# Side-chain changes in a minibinder against a cyanobacterial SRPBCC protein

This site on an SRPBCC family protein from Cyanophyceae posed a problem of mixed chemistry. A binder had to cover the nonpolar target residues Pro34, Val54, Phe59, Val127 and Phe130 while accommodating the acidic and amide side chains around them. All structures and binding effects described here were computed, and none was measured.

Target sequence: MEIFSIEKTLLINAPTNEVFDALTNSNKIVQYYPLEEVISDWQVDSEIICKGNVDGNSFSDYGKIDVLLPNEKFQYTYWSTNHGTERTSQNYVTICYSLSEQDNGTTLTLEQKNIQSEPIYLQMLQVWDFLLSNLKNFVEKNRSSTV

Starting binder, 72 residues: MKFSYKTQKEFAELFQRFLQKLANGNFDVKTVEKFIKYFKKKFPPNYKIFFLRILKFMLKQLKKKKKKKKKQ

Modelled complex:
Amino acid sequence: MEIFSIEKTLLINAPTNEVFDALTNSNKIVQYYPLEEVISDWQVDSEIICKGNVDGNSFSDYGKIDVLLPNEKFQYTYWSTNHGTERTSQNYVTICYSLSEQDNGTTLTLEQKNIQSEPIYLQMLQVWDFLLSNLKNFVEKNRSSTV
Amino acid sequence: MKFSYKTQKEFAELFQRFLQKLANGNFDVKTVEKFIKYFKKKFPPNYKIFFLRILKFMLKQLKKKKKKKKKQ
């Protein structure tokens, strides 16, 4: 079975603490990602449950926080019904956000590992560009309002 | 629930082309609604949930932007 990985890097014109907060704040995540609810205690080993509806059909995505280093790194396991796999431990992907301070912003590196389907890999290559663009716009828009 | 590799690949390729076309132009609510109808007809109901999440989220963002402009 072939395993795939994705890596994306972008510059966000905001401080690392604001980027990190947007990534780890349930009320903010639902504003830039296609989710209605994010449930977590936001600690290492805490579960993450993401919920929503599409055309009256409920969905739930499940994960667990592996790494939570303030302003530096957020890593979690993740499984979604859209992965086309059984919900077993070997079918969870790993998602990691790494933040690096720049002179006038934050370099964010997104990594998704353990993708076990080439079609899902090809889809997520494009979907991550859209999702990360929404995160960037959300953080930058809210910063300019407060600055 | 599982789908064939062929079906997954065909859907991924079509959706990729759709996203590229959106990125190259200004899109409105009607354009996104047309694509939602197309994908719902083209593919099995239970496979399309992920991509409908993305498309409906785009629609929500476009409607939110239009509503804000109207109030100004």

Each mutant carried two mutations in the binder and was compared with the baseline, the best design up to that point.

## Tyrosine 5 to asparagine, lysine 56 to arginine

This mutant was predicted to match the baseline. Binder Asn5, in a loop, lost tyrosine's packing on target Glu118 and only grazed Pro119. In helix 3, Arg56 preserved the positive charge and the salt bridge to target Asp55.

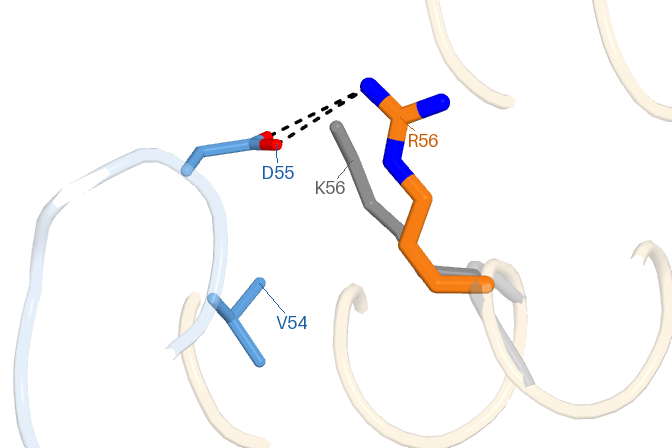
Lysine 56 to arginine near target Val54 and Asp55, with the old side chain gray, the new one orange and target residues blue. In every panel, a dashed line is a polar contact in that particular model; the text follows the consensus of the predictions, so the two can differ.

## Glutamine 20 to isoleucine, arginine 53 to glutamine

Carrying these mutations, the binder probably bound no differently. Position 20 made no steady contact either way. In helix 3, Gln53 gave up the salt bridge to target Asp61 but still lay against Pro34, Val54 and Phe59, and hydrogen-bonded to the Pro34 backbone. The charge appeared dispensable.

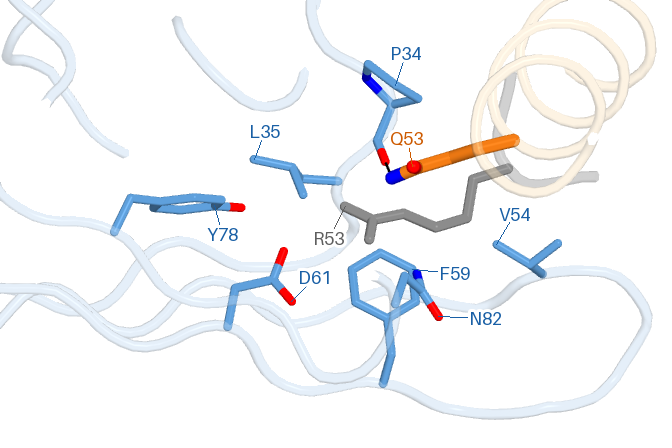
Arginine 53 to glutamine near target Pro34, Val54, Phe59 and Asp61.

## Lysine 9 to leucine, lysine 34 to glutamate

The pair was likely a wash. Leu9 in helix 1 added a nonpolar contact with target Pro119, to no evident benefit, while the charge reversal in helix 2 lay away from the interface.

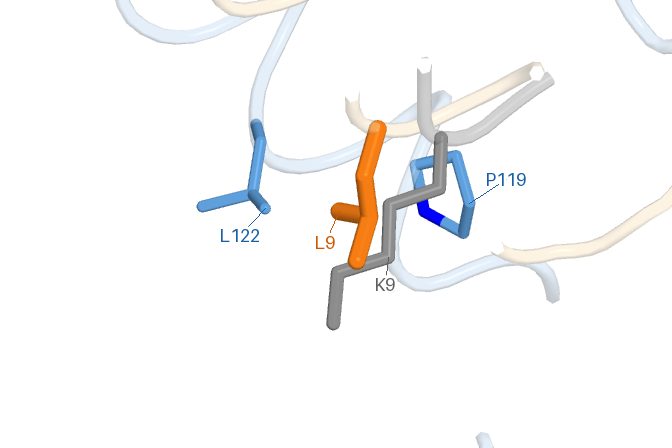
Lysine 9 to leucine near target Pro119 and Leu122.

## Phenylalanine 51 to glycine, leucine 52 to glutamate

These helix 3 mutations produced no shift in predicted binding. Gly51 lost contact with target Gln123, and Glu52 traded packing on target Val54 for a like charge near Asp55. New helix 1 contacts, including a salt bridge from binder Lys9 to target Glu118, may have compensated.

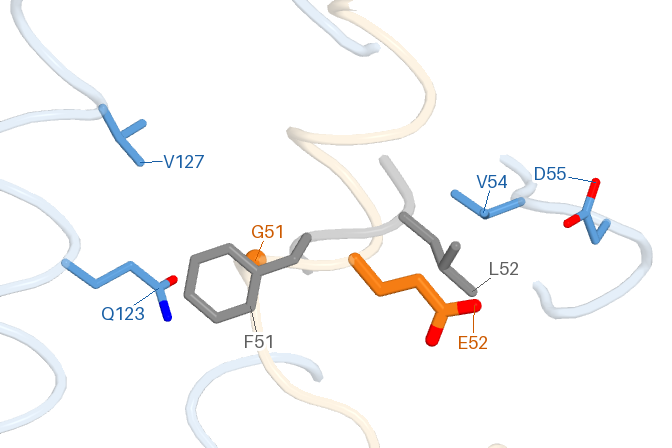
Phenylalanine 51 to glycine and leucine 52 to glutamate near target Val54, Asp55, Gln123 and Val127.

## Tyrosine 47 to lysine, phenylalanine 57 to leucine

This mutant was predicted to outperform the baseline and replaced it. Lys47, in a loop, lost tyrosine's hydrogen bond to target Gln123. Leu57 in helix 3 left target Tyr32 but retained Tyr33, Pro34 and Phe130. Binder Ala12 gained target Pro119, and binder Ile49 gained target Asn57 and Phe59. The smaller leucine may have let the helix settle better, although neither mutation was tested alone.

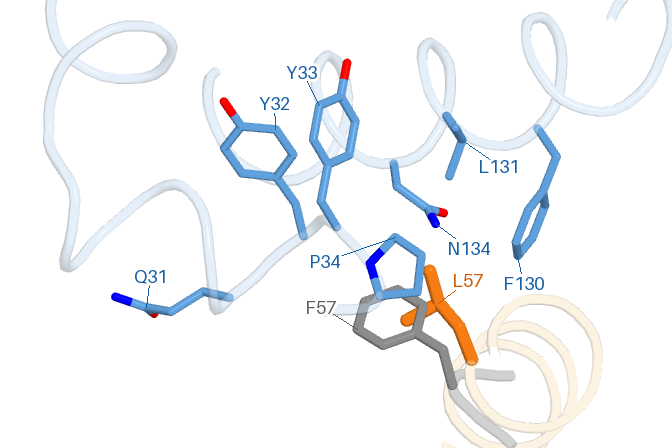
Phenylalanine 57 to leucine near target Tyr32, Tyr33, Pro34 and Phe130.

## Glutamine 16 to valine, asparagine 26 to glutamate

With these mutations, the binder was probably neither stronger nor weaker. Val16 in helix 1 rested on target Gln126 as glutamine had, suggesting that the amide was unnecessary. Loop position 26 remained out of contact.

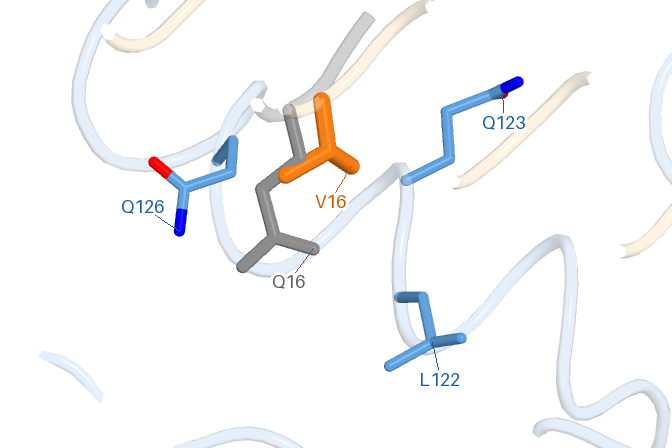
Glutamine 16 to valine near target Leu122, Gln123 and Gln126.

## Arginine 53 to asparagine, isoleucine 54 to histidine

The pair was likely a setback, and no reliable binding arrangement emerged. Binder Ile54 had sat against target Pro34, Val127 and Phe130. Since position 53 had already tolerated glutamine, polar histidine on this hydrophobic patch was the likelier cause.

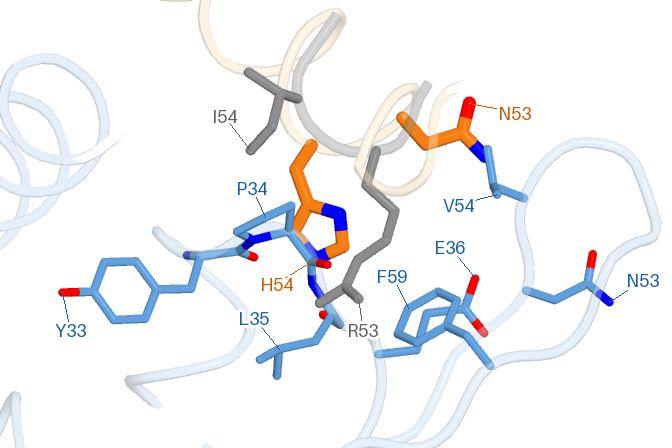
Arginine 53 to asparagine and isoleucine 54 to histidine, overlaid on the earlier pose near target Pro34, Val54 and Phe59.

## Arginine 53 to leucine, isoleucine 54 to leucine

The two leucines brought a large decline in predicted binding, again without a dependable pose. Leu53 could not reproduce arginine's polar bonds. Leu54 remained hydrophobic but branched farther from the backbone, so shape may have mattered as well as polarity.

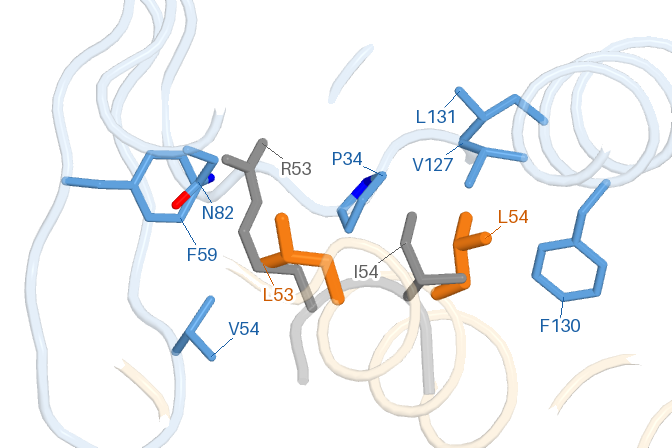
Arginine 53 and isoleucine 54 to leucine near target Pro34, Phe59, Val127 and Phe130.

## Lysine 40 to tyrosine, leucine 52 to lysine

This mutant was predicted to underperform the baseline. Lys52 kept contact with target Val54 and paired with Asp55, but the salt bridges to that aspartate from binder positions 40 and 56 disappeared. Tyr40 in helix 2 only brushed the target. One new ion pair apparently did not replace two.

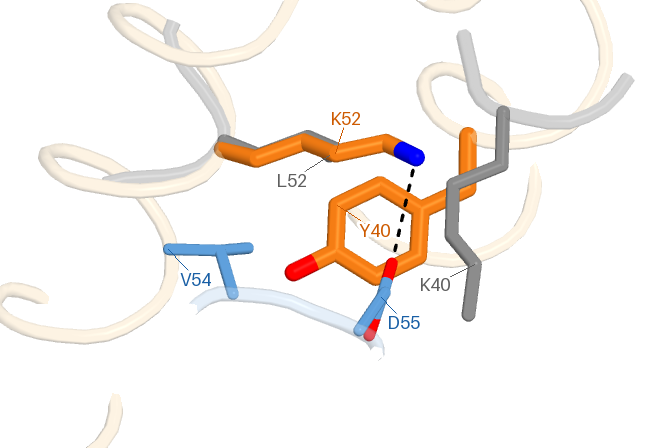
Lysine 40 to tyrosine and leucine 52 to lysine near target Val54 and Asp55.

## Alanine 23 to leucine, asparagine 46 to proline

Carrying these mutations, the binder was probably stronger, and it became the baseline. Neither original residue had made steady contact. Leu23 extended from helix 1 to target Asp129 and Phe130, while Pro46 met target Asn82 and Gly84. Added packing, and perhaps a stiffer loop, could explain the gain.

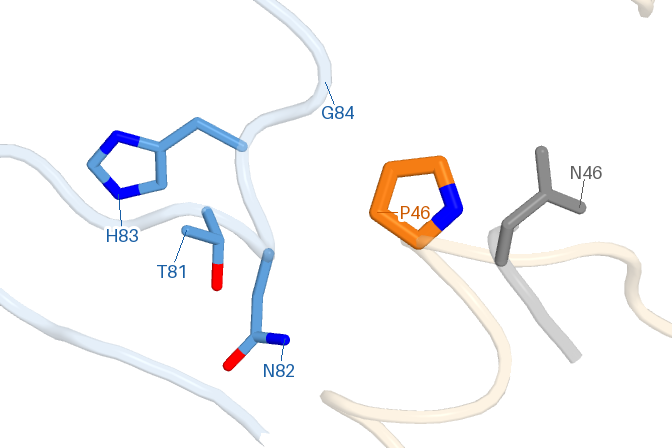
Asparagine 46 to proline near target Asn82 and Gly84, with the old binder overlaid on the new pose.

## Proline 46 to valine, leucine 52 to methionine

The pair was likely a step backward. Met52 still touched target Val54, whereas Val46 lost proline's contacts with target Asn82 and Gly84, making the loop change the more plausible cause.

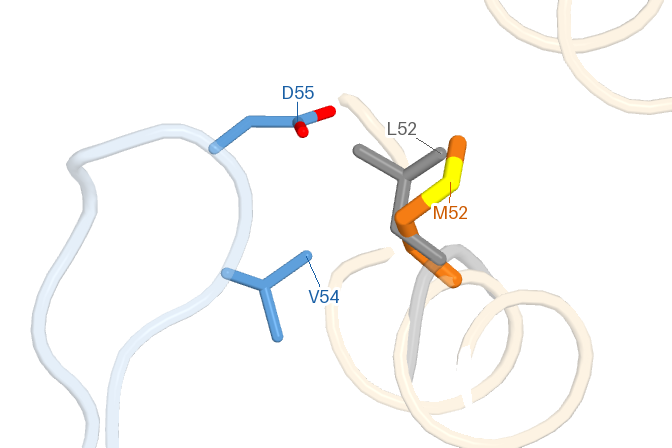
Leucine 52 to methionine near target Val54 and Asp55.

## Glutamine 8 to glutamate, arginine 53 to alanine

These mutations gave a large improvement in predicted binding and were carried forward. Glu8 in helix 1 stayed on target Pro119. Ala53 surrendered arginine's bonds to target Asp61, Asn82 and the Pro34 backbone, and instead nestled against Pro34, Val54 and Phe59. Helix 1 gained contacts with target Glu118, Leu122 and Gln123, although binder Tyr5 disengaged. A small, helix-favoring methyl group may have allowed a closer fit, but its share of the gain was not isolated.

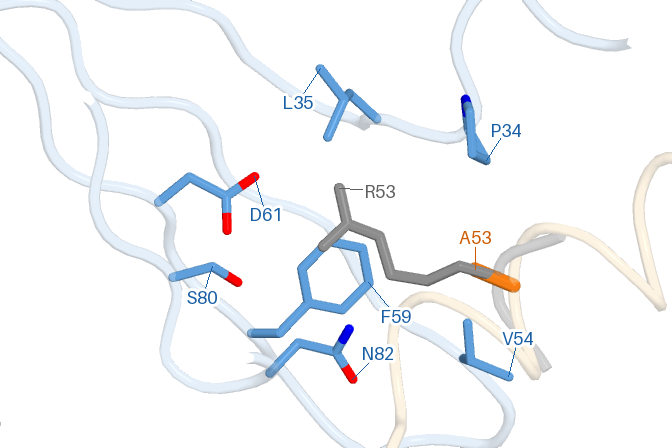
Arginine 53 to alanine near target Pro34, Val54, Phe59, Asp61 and Asn82.

## Phenylalanine 51 to glutamine, isoleucine 54 to phenylalanine

This mutant was predicted to fall far below the baseline. Binder Phe51 had by now spanned target Asn82, Ile120, Gln123, Met124 and Val127, whereas Gln51 offered only a hydrogen bond to Gln123. The bulkier Phe54 lost target Pro34. Both changes plausibly hurt, although glycine had been tolerated at 51 when that position made less contact.

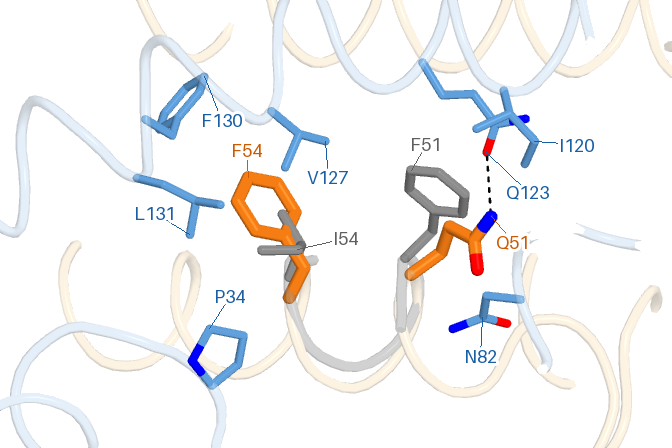
Phenylalanine 51 to glutamine and isoleucine 54 to phenylalanine near target Pro34, Gln123, Val127 and Phe130.

## Glutamine 20 to alanine, leucine 52 to proline

With these mutations, the binder was probably much weaker, and its placement was uncertain. Binder Gln20 had contacted target Gln126, and Leu52 had covered target Val54. Proline lacks a backbone amide hydrogen and may have distorted helix 3.

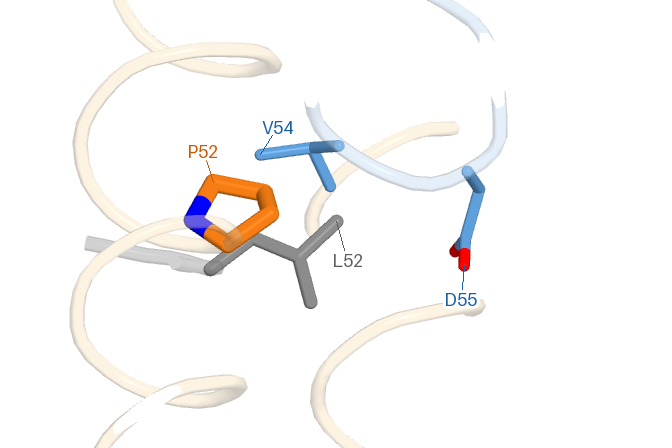
Leucine 52 to proline near target Val54 and Asp55.

## Glutamine 16 to arginine, methionine 58 to glutamine

The pair was likely a major setback. Arg16 still met target Gln126, and Gln58 in helix 3 still met target Phe130, but binder Lys9 and Ala12 lost contacts. A polar amide probably suited the aromatic ring less well than methionine had.

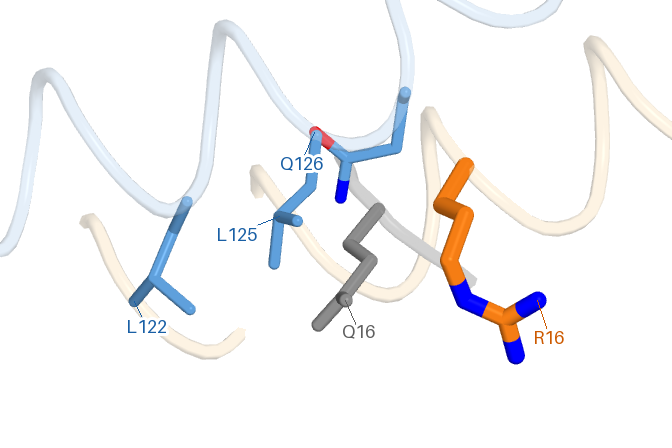
Glutamine 16 to arginine near target Leu122, Leu125 and Gln126.

## Leucine 57 to threonine, methionine 58 to tyrosine

These mutations caused a steep decline in predicted binding and left no trustworthy pose. Both original residues had lain against target Phe130, with Leu57 also reaching Pro34. Threonine may have been too small and polar, and tyrosine too bulky.

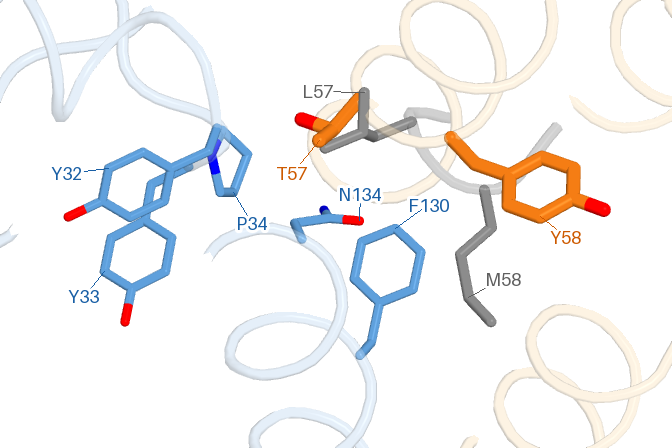
Leucine 57 to threonine and methionine 58 to tyrosine near target Pro34, Phe130 and Asn134.

## Glutamine 16 to glycine, lysine 40 to glutamate

This mutant was predicted to trail the baseline badly. Glu40 replaced a salt bridge to target Asp55 with a like charge, presumably repelling it. Gly16 scarcely reached target Gln126 and may have loosened helix 1.

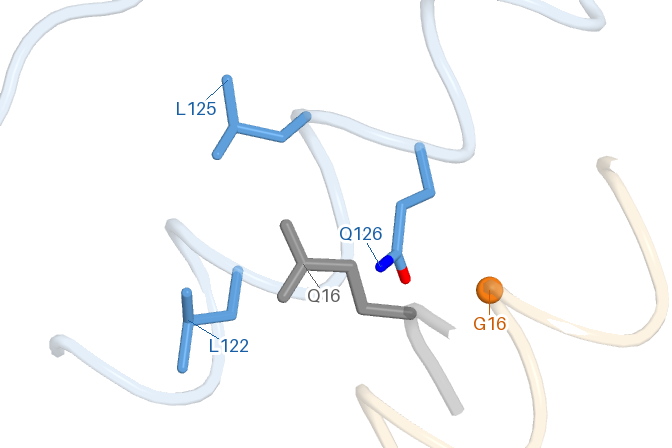
Glutamine 16 to glycine near target Leu122, Leu125 and Gln126.

## Isoleucine 49 to arginine, methionine 58 to isoleucine

Carrying these helix 3 mutations, the binder was probably weaker. Arg49 lost target Asn57 and placed a charge beside nonpolar Val54 and Phe59. Ile58 retained target Phe130, though perhaps less snugly than flexible methionine.

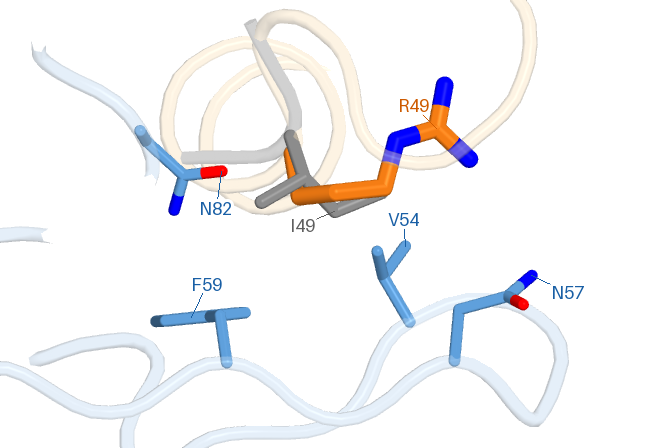
Isoleucine 49 to arginine near target Val54, Asn57 and Phe59.

## Isoleucine 49 to threonine, isoleucine 54 to glutamine

The pair was likely a severe setback. Thr49 lost target Asn57 and Phe59, and Gln54 lost target Phe130 and Leu131. A new backbone hydrogen bond from Thr49 to target Asn82 apparently could not offset the reduced hydrophobic packing.

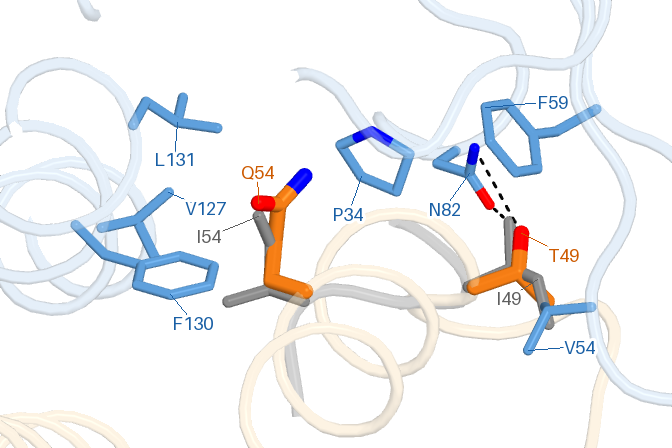
Isoleucine 49 to threonine and isoleucine 54 to glutamine near target Val54, Phe59, Phe130 and Leu131.

## Final design

The best design combined glutamine 8 to glutamate, alanine 23 to leucine, asparagine 46 to proline, tyrosine 47 to lysine, arginine 53 to alanine and phenylalanine 57 to leucine. It was predicted to bind far better than the starting binder, with a confidently modelled interface.

Final sequence: MKFSYKTEKEFAELFQRFLQKLLNGNFDVKTVEKFIKYFKKKFPPPKKIFFLAILKLMLKQLKKKKKKKKKQ

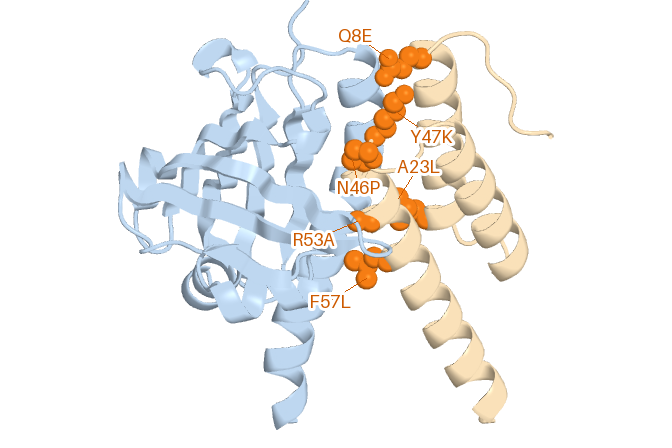
The final complex, with the target pale blue, the binder pale orange and side chains differing from the start as orange spheres.

## What the predictions favored

The predictions favored a closely fitted hydrophobic face on binder helix 3. Ile49 and small Ala53 covered target Val54 and Phe59, while Phe50 and Phe51 covered target Asn82 and Met124. Binder Ile54, Leu57 and Met58, joined by Leu23 from helix 1, surrounded target Phe130. At the edges, the preferred design had proline at binder position 46, side chains at 16 and 20 against target Gln126, and lysines at 40 and 56 facing target Asp55.

Every mutant that replaced binder Ile49, Ile54 or Met58 was predicted to bind worse, though always alongside a second mutation. The predictions also argued against polar substitutes on that face, proline within helix 3, glycine at binder position 16 and the loss of positive charge at position 40.